# Mutating a minibinder against mouse resistin-like alpha

The target is mouse resistin-like alpha: DETIEIIVENKVKELLANPANYPSTVTKTLSCTSVKTMNRWASCPAGMTATGCACGFACGSWEIQSGDTCNCLCLLVDWTTARCCQLS

The starting binder is: SDPEIEALVAAIQAEDDPARIYALVVELRRVAEERGRSFRLSQRVAVDEDGNQWHILVIDIDGVTYEFRKLARAN

Predicted complex (target, then binder):
Amino acid sequence: DETIEIIVENKVKELLANPANYPSTVTKTLSCTSVKTMNRWASCPAGMTATGCACGFACGSWEIQSGDTCNCLCLLVDWTTARCCQLS
Amino acid sequence: SDPEIEALVAAIQAEDDPARIYALVVELRRVAEERGRSFRLSQRVAVDEDGNQWHILVIDIDGVTYEFRKLARAN
């Protein structure tokens, strides 16, 4: 005699053995790139967030506007690099 | 003393146009390096006790420090 517990356990095992019964799960990965311009502004592509900035001409003052754009604040800036990241 | 370096320092102090200041700083670096002198540059934005924002440019040539302060935004 097969009990209801055994029947259910066997059915669960049968369903899990078939990958088509799993929800599609994608492990998200943090992907990052750098965007460099030859002025004081560098913006990340759509869907990416600026996580940090670097500024040329030894400029140590910057800000991130709108979550995606580096603005190097010093008087003299010859380039800006934005570090842009997204979960994908 | 180096009169060309001192003239460039004075010109930077007197100049208010960022593009012209940029050109003067590039020239100063070139002249200093041509003469085998060290050249170090740093920049920051600072806020004074009254809330005014200042551009601070610091140039060191062979241990001699020149500081330039330019008003960025008055409070």

However plausible, all structures and binding effects described here are computed, not measured.

## Y22N, V26I, Q43V and H55M

On the binder's second helix, Y22 touches target F57, L76 and D78, and V26 touches F57. First-strand Q43 hydrogen-bonds to the target backbone at F57, A58, G60 and L76, and second-strand H55 does so at L75. What happens when all four change?

The predicted effect is negative, and the mutant has no reliable placement. Valine and methionine cannot reproduce the original side-chain hydrogen bonds, a possible cause, though no mutation is isolated.

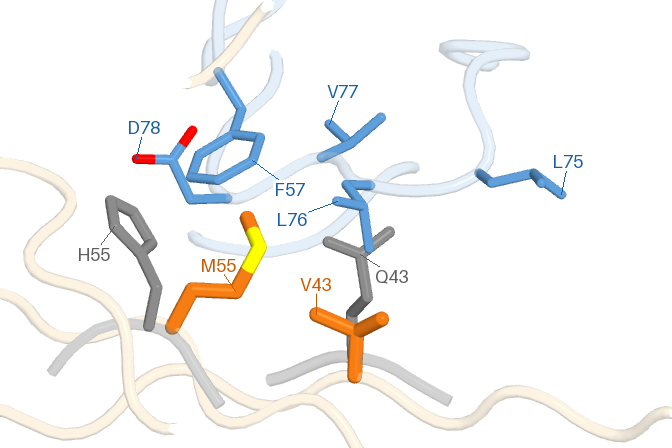
Q43V and H55M near target F57 and L75–D78, with the old binder overlaid on the new pose, old side chains gray, new ones orange and target residues blue. In every panel, a dashed line is a polar contact in that particular model; only those that persist from model to model count as bonds in the text.

## S42I, Q43R and R44W

Flanking Q43 on the binder's first strand, S42 grazes target A58, while R44 grazes S61 and C74. Does this stretch accept larger side chains?

Predicted binding is reduced, and no dependable pose emerges. The added bulk may keep the strand from lying against the target's backbone.

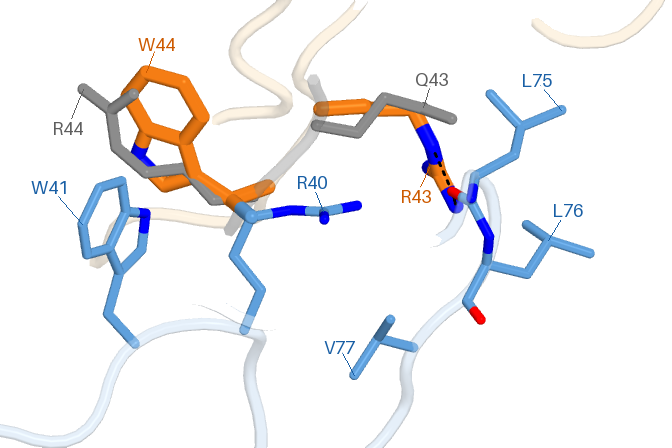
Q43R and R44W in an overlay on the new pose, with target R40, W41 and L75–V77.

## Y22R, Q43N and V58E

Binder Y22 lies against the target's acidic D78, Q43 bonds to its backbone, and second-strand V58 makes no lasting contact. How do two new charges and a shorter amide fare?

Predicted binding is essentially unchanged. R22 forms a salt bridge with target D78 but leaves L76, while N43 keeps the hydrogen bonds of Q43. Binder K70 replaces I21 against target L75. The gains and losses may cancel, and the starting design remains the running best.

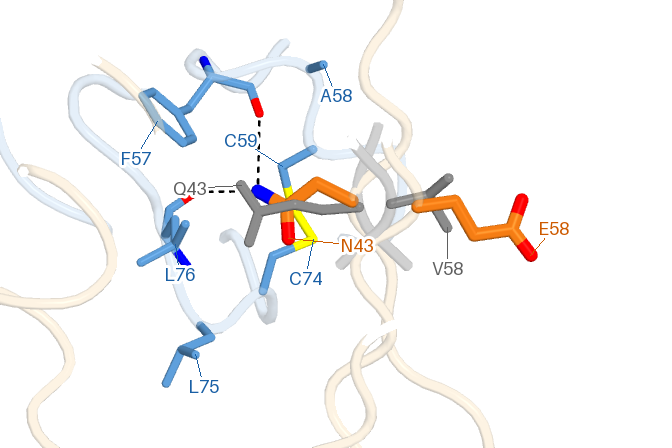
Q43N and V58E, with target F57–C59 and C74–L76.

## I21Y, R29Y, L41W and Q43Y

In the binder's second helix, I21 rests on target L75 and L76, and R29 brushes F57. First-strand L41 meets target F57 and A58, near the hydrogen-bonding Q43. What if all four become aromatic?

The mutant comes out behind in the prediction, with its position uncertain. Four large rings probably crowd the target's loops, even though those loops are partly hydrophobic.

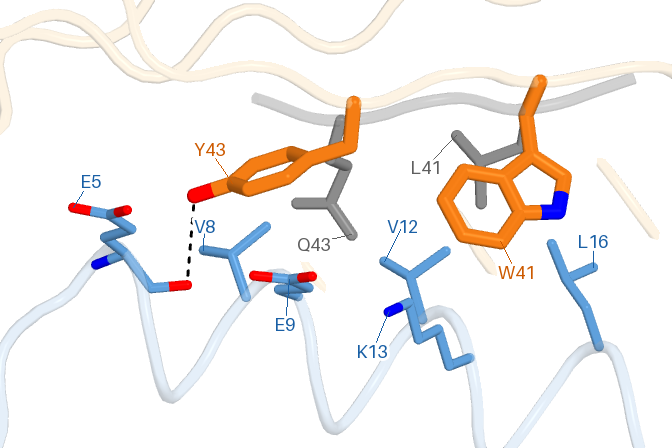
Q43Y and L41W in an overlay on the new pose, with target E5, V8, E9, V12, K13 and L16.

## L41P, E49K, L57I and V58T

Binder L41 contacts target F57 and A58, and second-strand L57 only just reaches target L76. The binder's loop residue E49 and strand residue V58 have no regular partner. What does this combination do?

It comes out about level in the prediction and is not kept. I57 settles against target L76, and P41 retains only F57. Binder R29 gains a salt bridge to target D78, F39 meets F57, and K70 meets L75. However, binder I21 loses both target leucines and Q43 loses its backbone bond to A58, which may offset those gains.

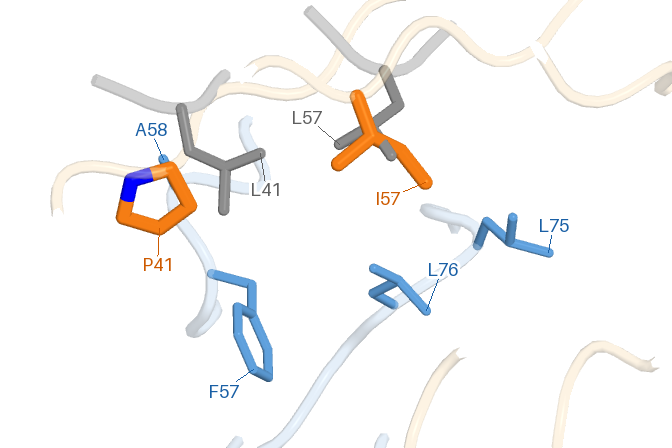
L41P and L57I, with target F57, A58, L75 and L76.

## Q53L, H55F and V58L

On the binder's second strand, H55 sits against target C74 and L75 and hydrogen-bonds to the L75 backbone. Q53 and V58 lack steady contacts. How does a more hydrophobic strand perform?

The predicted effect is negative, with no trustworthy pose. Phenylalanine offers a ring without histidine's hydrogen-bonding nitrogens, a plausible cost, although the other mutations may contribute.

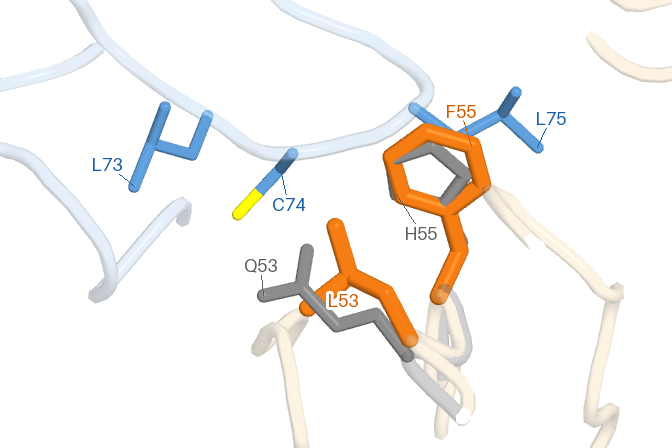
H55F and Q53L, with target L73–L75.

## Q43H

Binder Q43 nestles against target C74 and L76, and its side chain bonds to the backbone of F57 and L76. Can another polar residue stand in?

With histidine, predicted binding is reduced and the placement is unresolved. This lone mutation shows that position 43 matters in the model. A rigid ring probably cannot position its polar atoms as a flexible amide does.

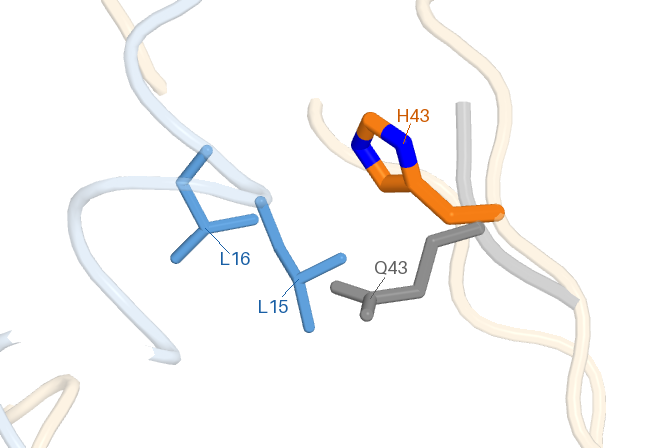
Q43H in an overlay on the new pose, with target L15 and L16.

## Y22V, Q43W and H55M

Binder Y22 covers target F57, L76 and D78, while Q43 and H55 bond to the target's backbone. What follows when all three become more hydrophobic?

This mutant falls behind in the prediction and finds no convincing pose. A likely explanation is that backbone groups need polar partners when buried, and tryptophan may also be too large for position 43.

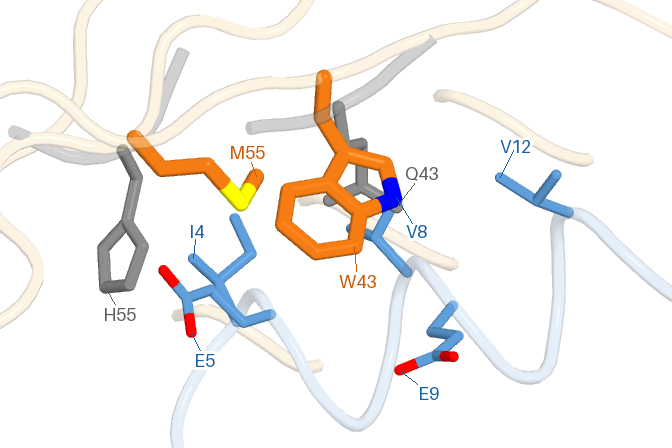
Q43W and H55M in an overlay on the new pose, with target I4, E5, V8, E9 and V12.

## Q43N

The amide of binder Q43 links the target loops carrying F57 and L76. What is the effect of shortening it by one carbon, with nothing else altered?

Predicted binding is about unchanged, so Q43 stays. The pose is too uncertain to confirm the hydrogen bonds that N43 makes alongside Y22R and V58E. Still, both results suggest that the amide matters more than its exact reach.

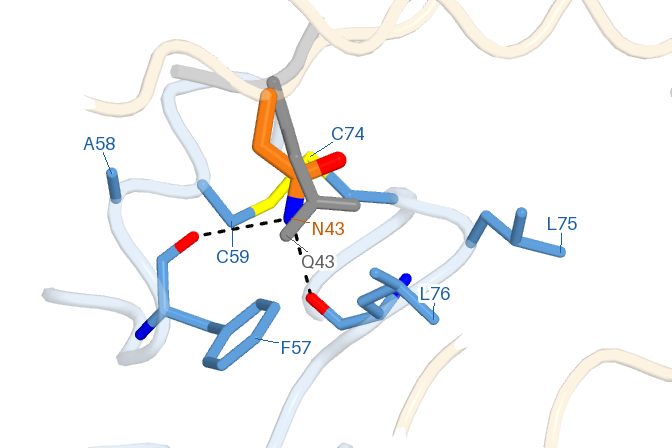
Q43N, with target F57–C59 and C74–L76.

## L41G, Q43S and H55F

On the binder's strands, L41 touches target F57 and A58, and Q43 and H55 supply hydrogen bonds. What if the first two shrink and the third becomes nonpolar?

The predicted effect is negative, and no clear arrangement appears. Glycine removes packing surface, serine may be too short to span the loops, and phenylalanine cannot bond as histidine does. Any of these could be responsible.

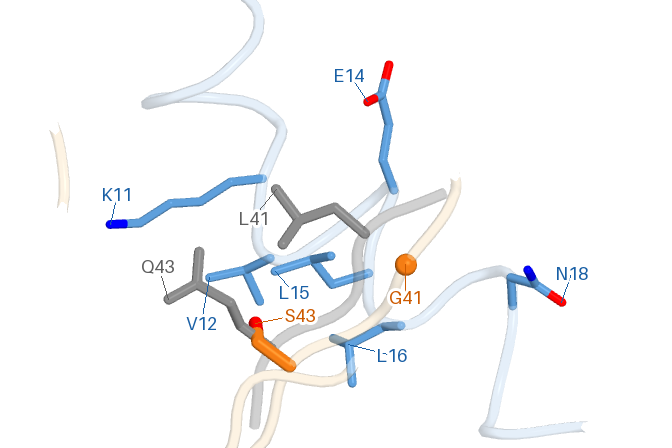
Q43S and L41G in an overlay on the new pose, with target K11, V12, E14–L16 and N18.

## L57I

Binder L57, on the second strand, makes only glancing contact with target L76. Does moving the side chain's branch point matter?

Predicted binding is improved, and this mutant becomes the running best. I57 now packs against target L76, and binder K70 reaches L75. Isoleucine favors strands, and its shape probably fits the target leucine better. The earlier level result with L57I suggests that the accompanying mutations mask its benefit there.

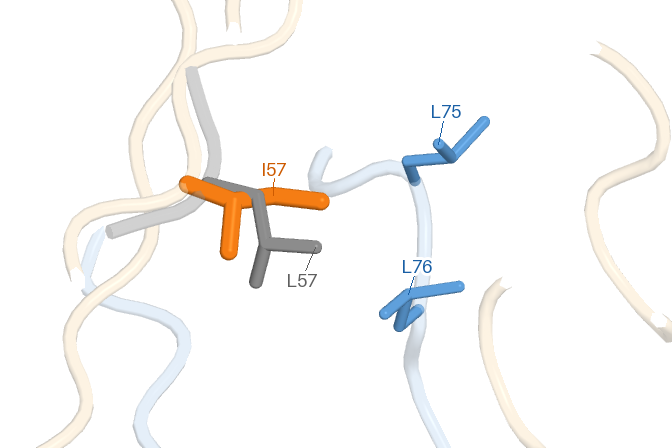
L57I, with target L75 and L76.

## Y22K, L28A, S38T and V47T

Binder Y22 contacts target F57, L76 and D78. The binder's L28 (second helix), S38 (loop) and V47 (first strand) have no persistent contacts. How do these mutations fare on top of L57I?

The mutant comes out ahead in the prediction, and all four carry forward. K22 lies against target F57 and L76, presumably through its hydrocarbon stem, with no salt bridge to D78. The other three still make no steady contact, so the interface does not explain the gain or single out a mutation.

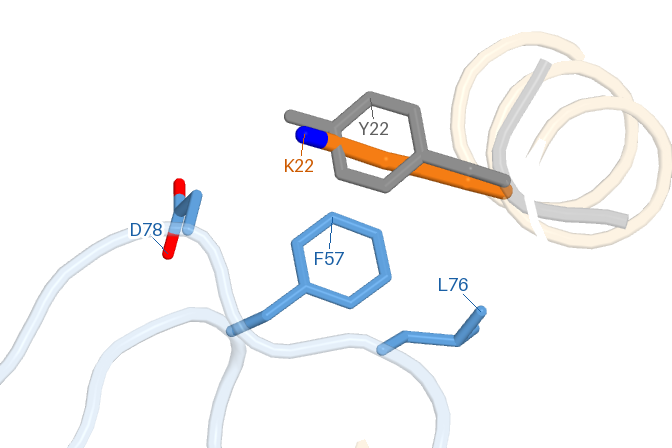
Y22K, with target F57, L76 and D78.

## A28L, L41P and I56V

Binder L41 touches target F57 and A58, whereas helical A28 and second-strand I56 have no lasting partner. What comes of restoring L28 while changing both strands?

The predicted effect is slightly positive, making this the running best. P41 keeps target F57 but not A58. Along the binder's helix, I21 trades target L76 for L75, V25 gains L76, and K22 and V26 lose F57. The helix may be settling a little differently, but the credit cannot be assigned to one mutation.

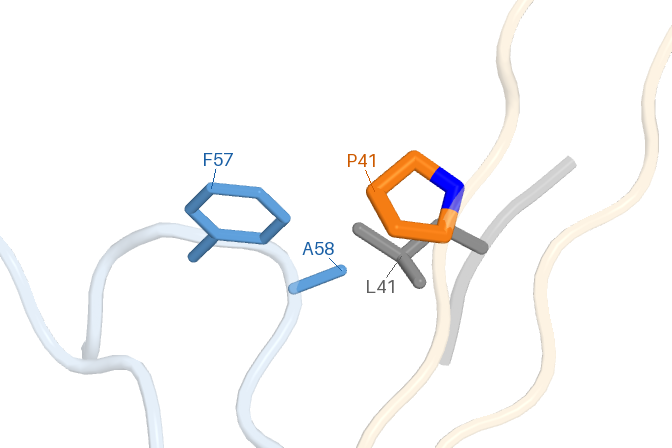
L41P, with target F57 and A58.

## I21W

Binder I21, on the second helix, now leans on target L75. How does a much larger hydrophobic side chain do here?

Predicted binding is greatly reduced, and the mutant cannot be placed with confidence. The space beside the target's leucines is probably too tight for an indole ring.

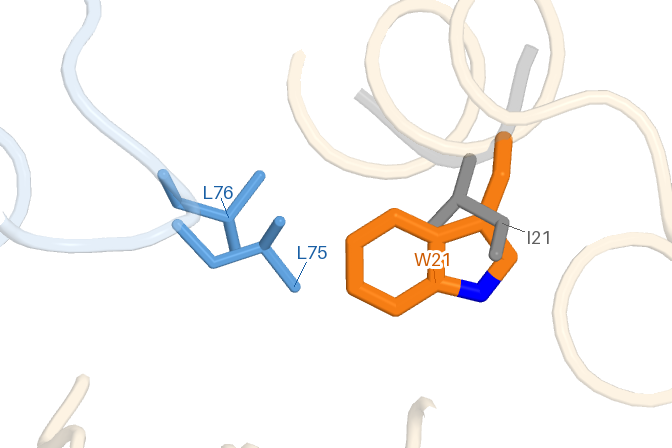
I21W in an overlay on the new pose, with target L75 and L76.

## V45Y

On the binder's first strand, V45 fits against target S61 and L73, and its backbone hydrogen-bonds to S61. What does tyrosine do in its place?

It comes out far behind in the prediction. Y45 loses those contacts and merely skims target C74 and L75. Binder Q43 loses its backbone bond to A58 and its contact with C59, and I21 leaves L75. A salt bridge from binder R29 to target D78 and contact between H55 and L76 do not compensate. The ring likely pries the strand away.

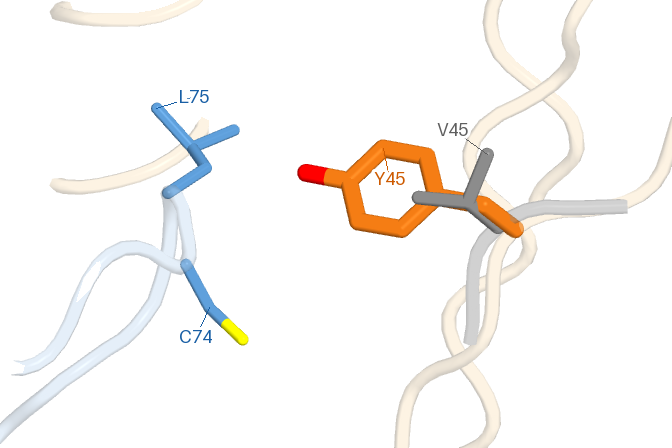
V45Y in an overlay on the new pose, with target C74 and L75.

## F39L

Binder F39, on the first strand, has no consistent contact with the target. Does a smaller hydrophobic residue make a difference?

Predicted binding is slightly reduced, so F39 stays. L39 makes no steady contact either, but binder I21 shifts from target L75 to L76, while K22 and V25 lose L76. F39 may help position the helix from within the binder.

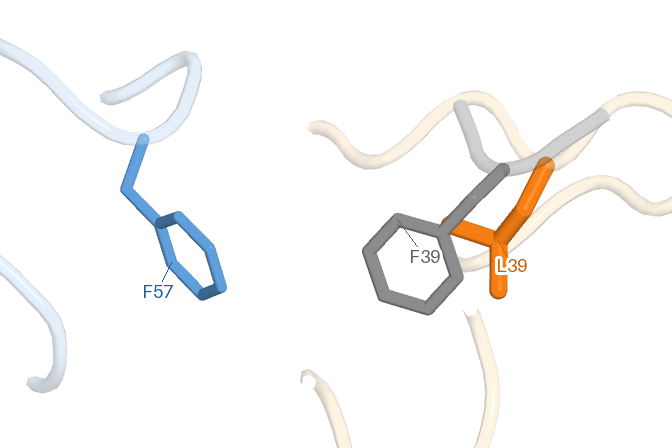
F39L, with target F57.

## The final design and what the target favors

The best design overall carries Y22K, S38T, L41P, V47T, I56V and L57I: SDPEIEALVAAIQAEDDPARIKALVVELRRVAEERGRTFRPSQRVATDEDGNQWHVIVIDIDGVTYEFRKLARAN

Its predicted binding is greatly improved over the start, and its interface is modelled with moderate confidence.

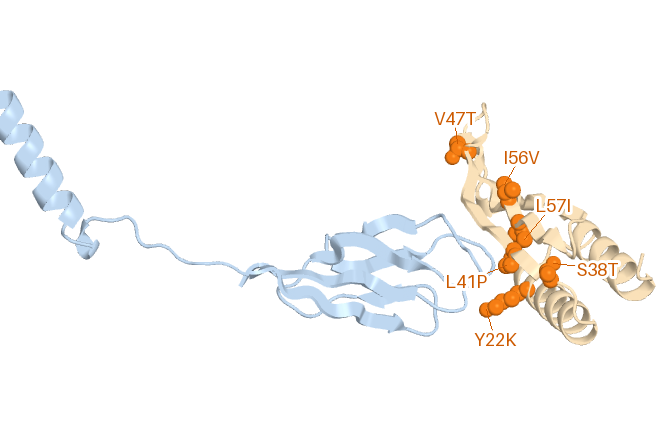
The final complex, with the target pale blue, the binder pale orange and side chains that differ from the start as orange spheres.

The predictions favor a binder that hydrogen-bonds to the target loops G56–S61 and L73–L76. Binder Q43 is central: its backbone pairs with target A58 and G60, and its amide reaches the backbone of F57, L75 and L76. Of the replacements tried, only asparagine holds level. Compact V45 suits target S61 and L73. H55 supplies a polar ring for the L75 backbone, and every mutant replacing it falls behind in the prediction, although none changes it alone.

Around these bonds, the predictions favor modest aliphatic surfaces. Binder P18 and I21 cover target L75; K22, V25 and I57 cover L76; and V25, R29 and P41 cover F57. Isoleucine at binder position 57 is the only predicted gain traced to a single mutation.

They disfavor large aromatics at binder positions 21 and 45, loss of the amide at 43 and, mildly, trimming F39. Salt bridges to target D78 appear only in mutants that come out level or behind, so close fit and backbone hydrogen bonding look like the better priorities.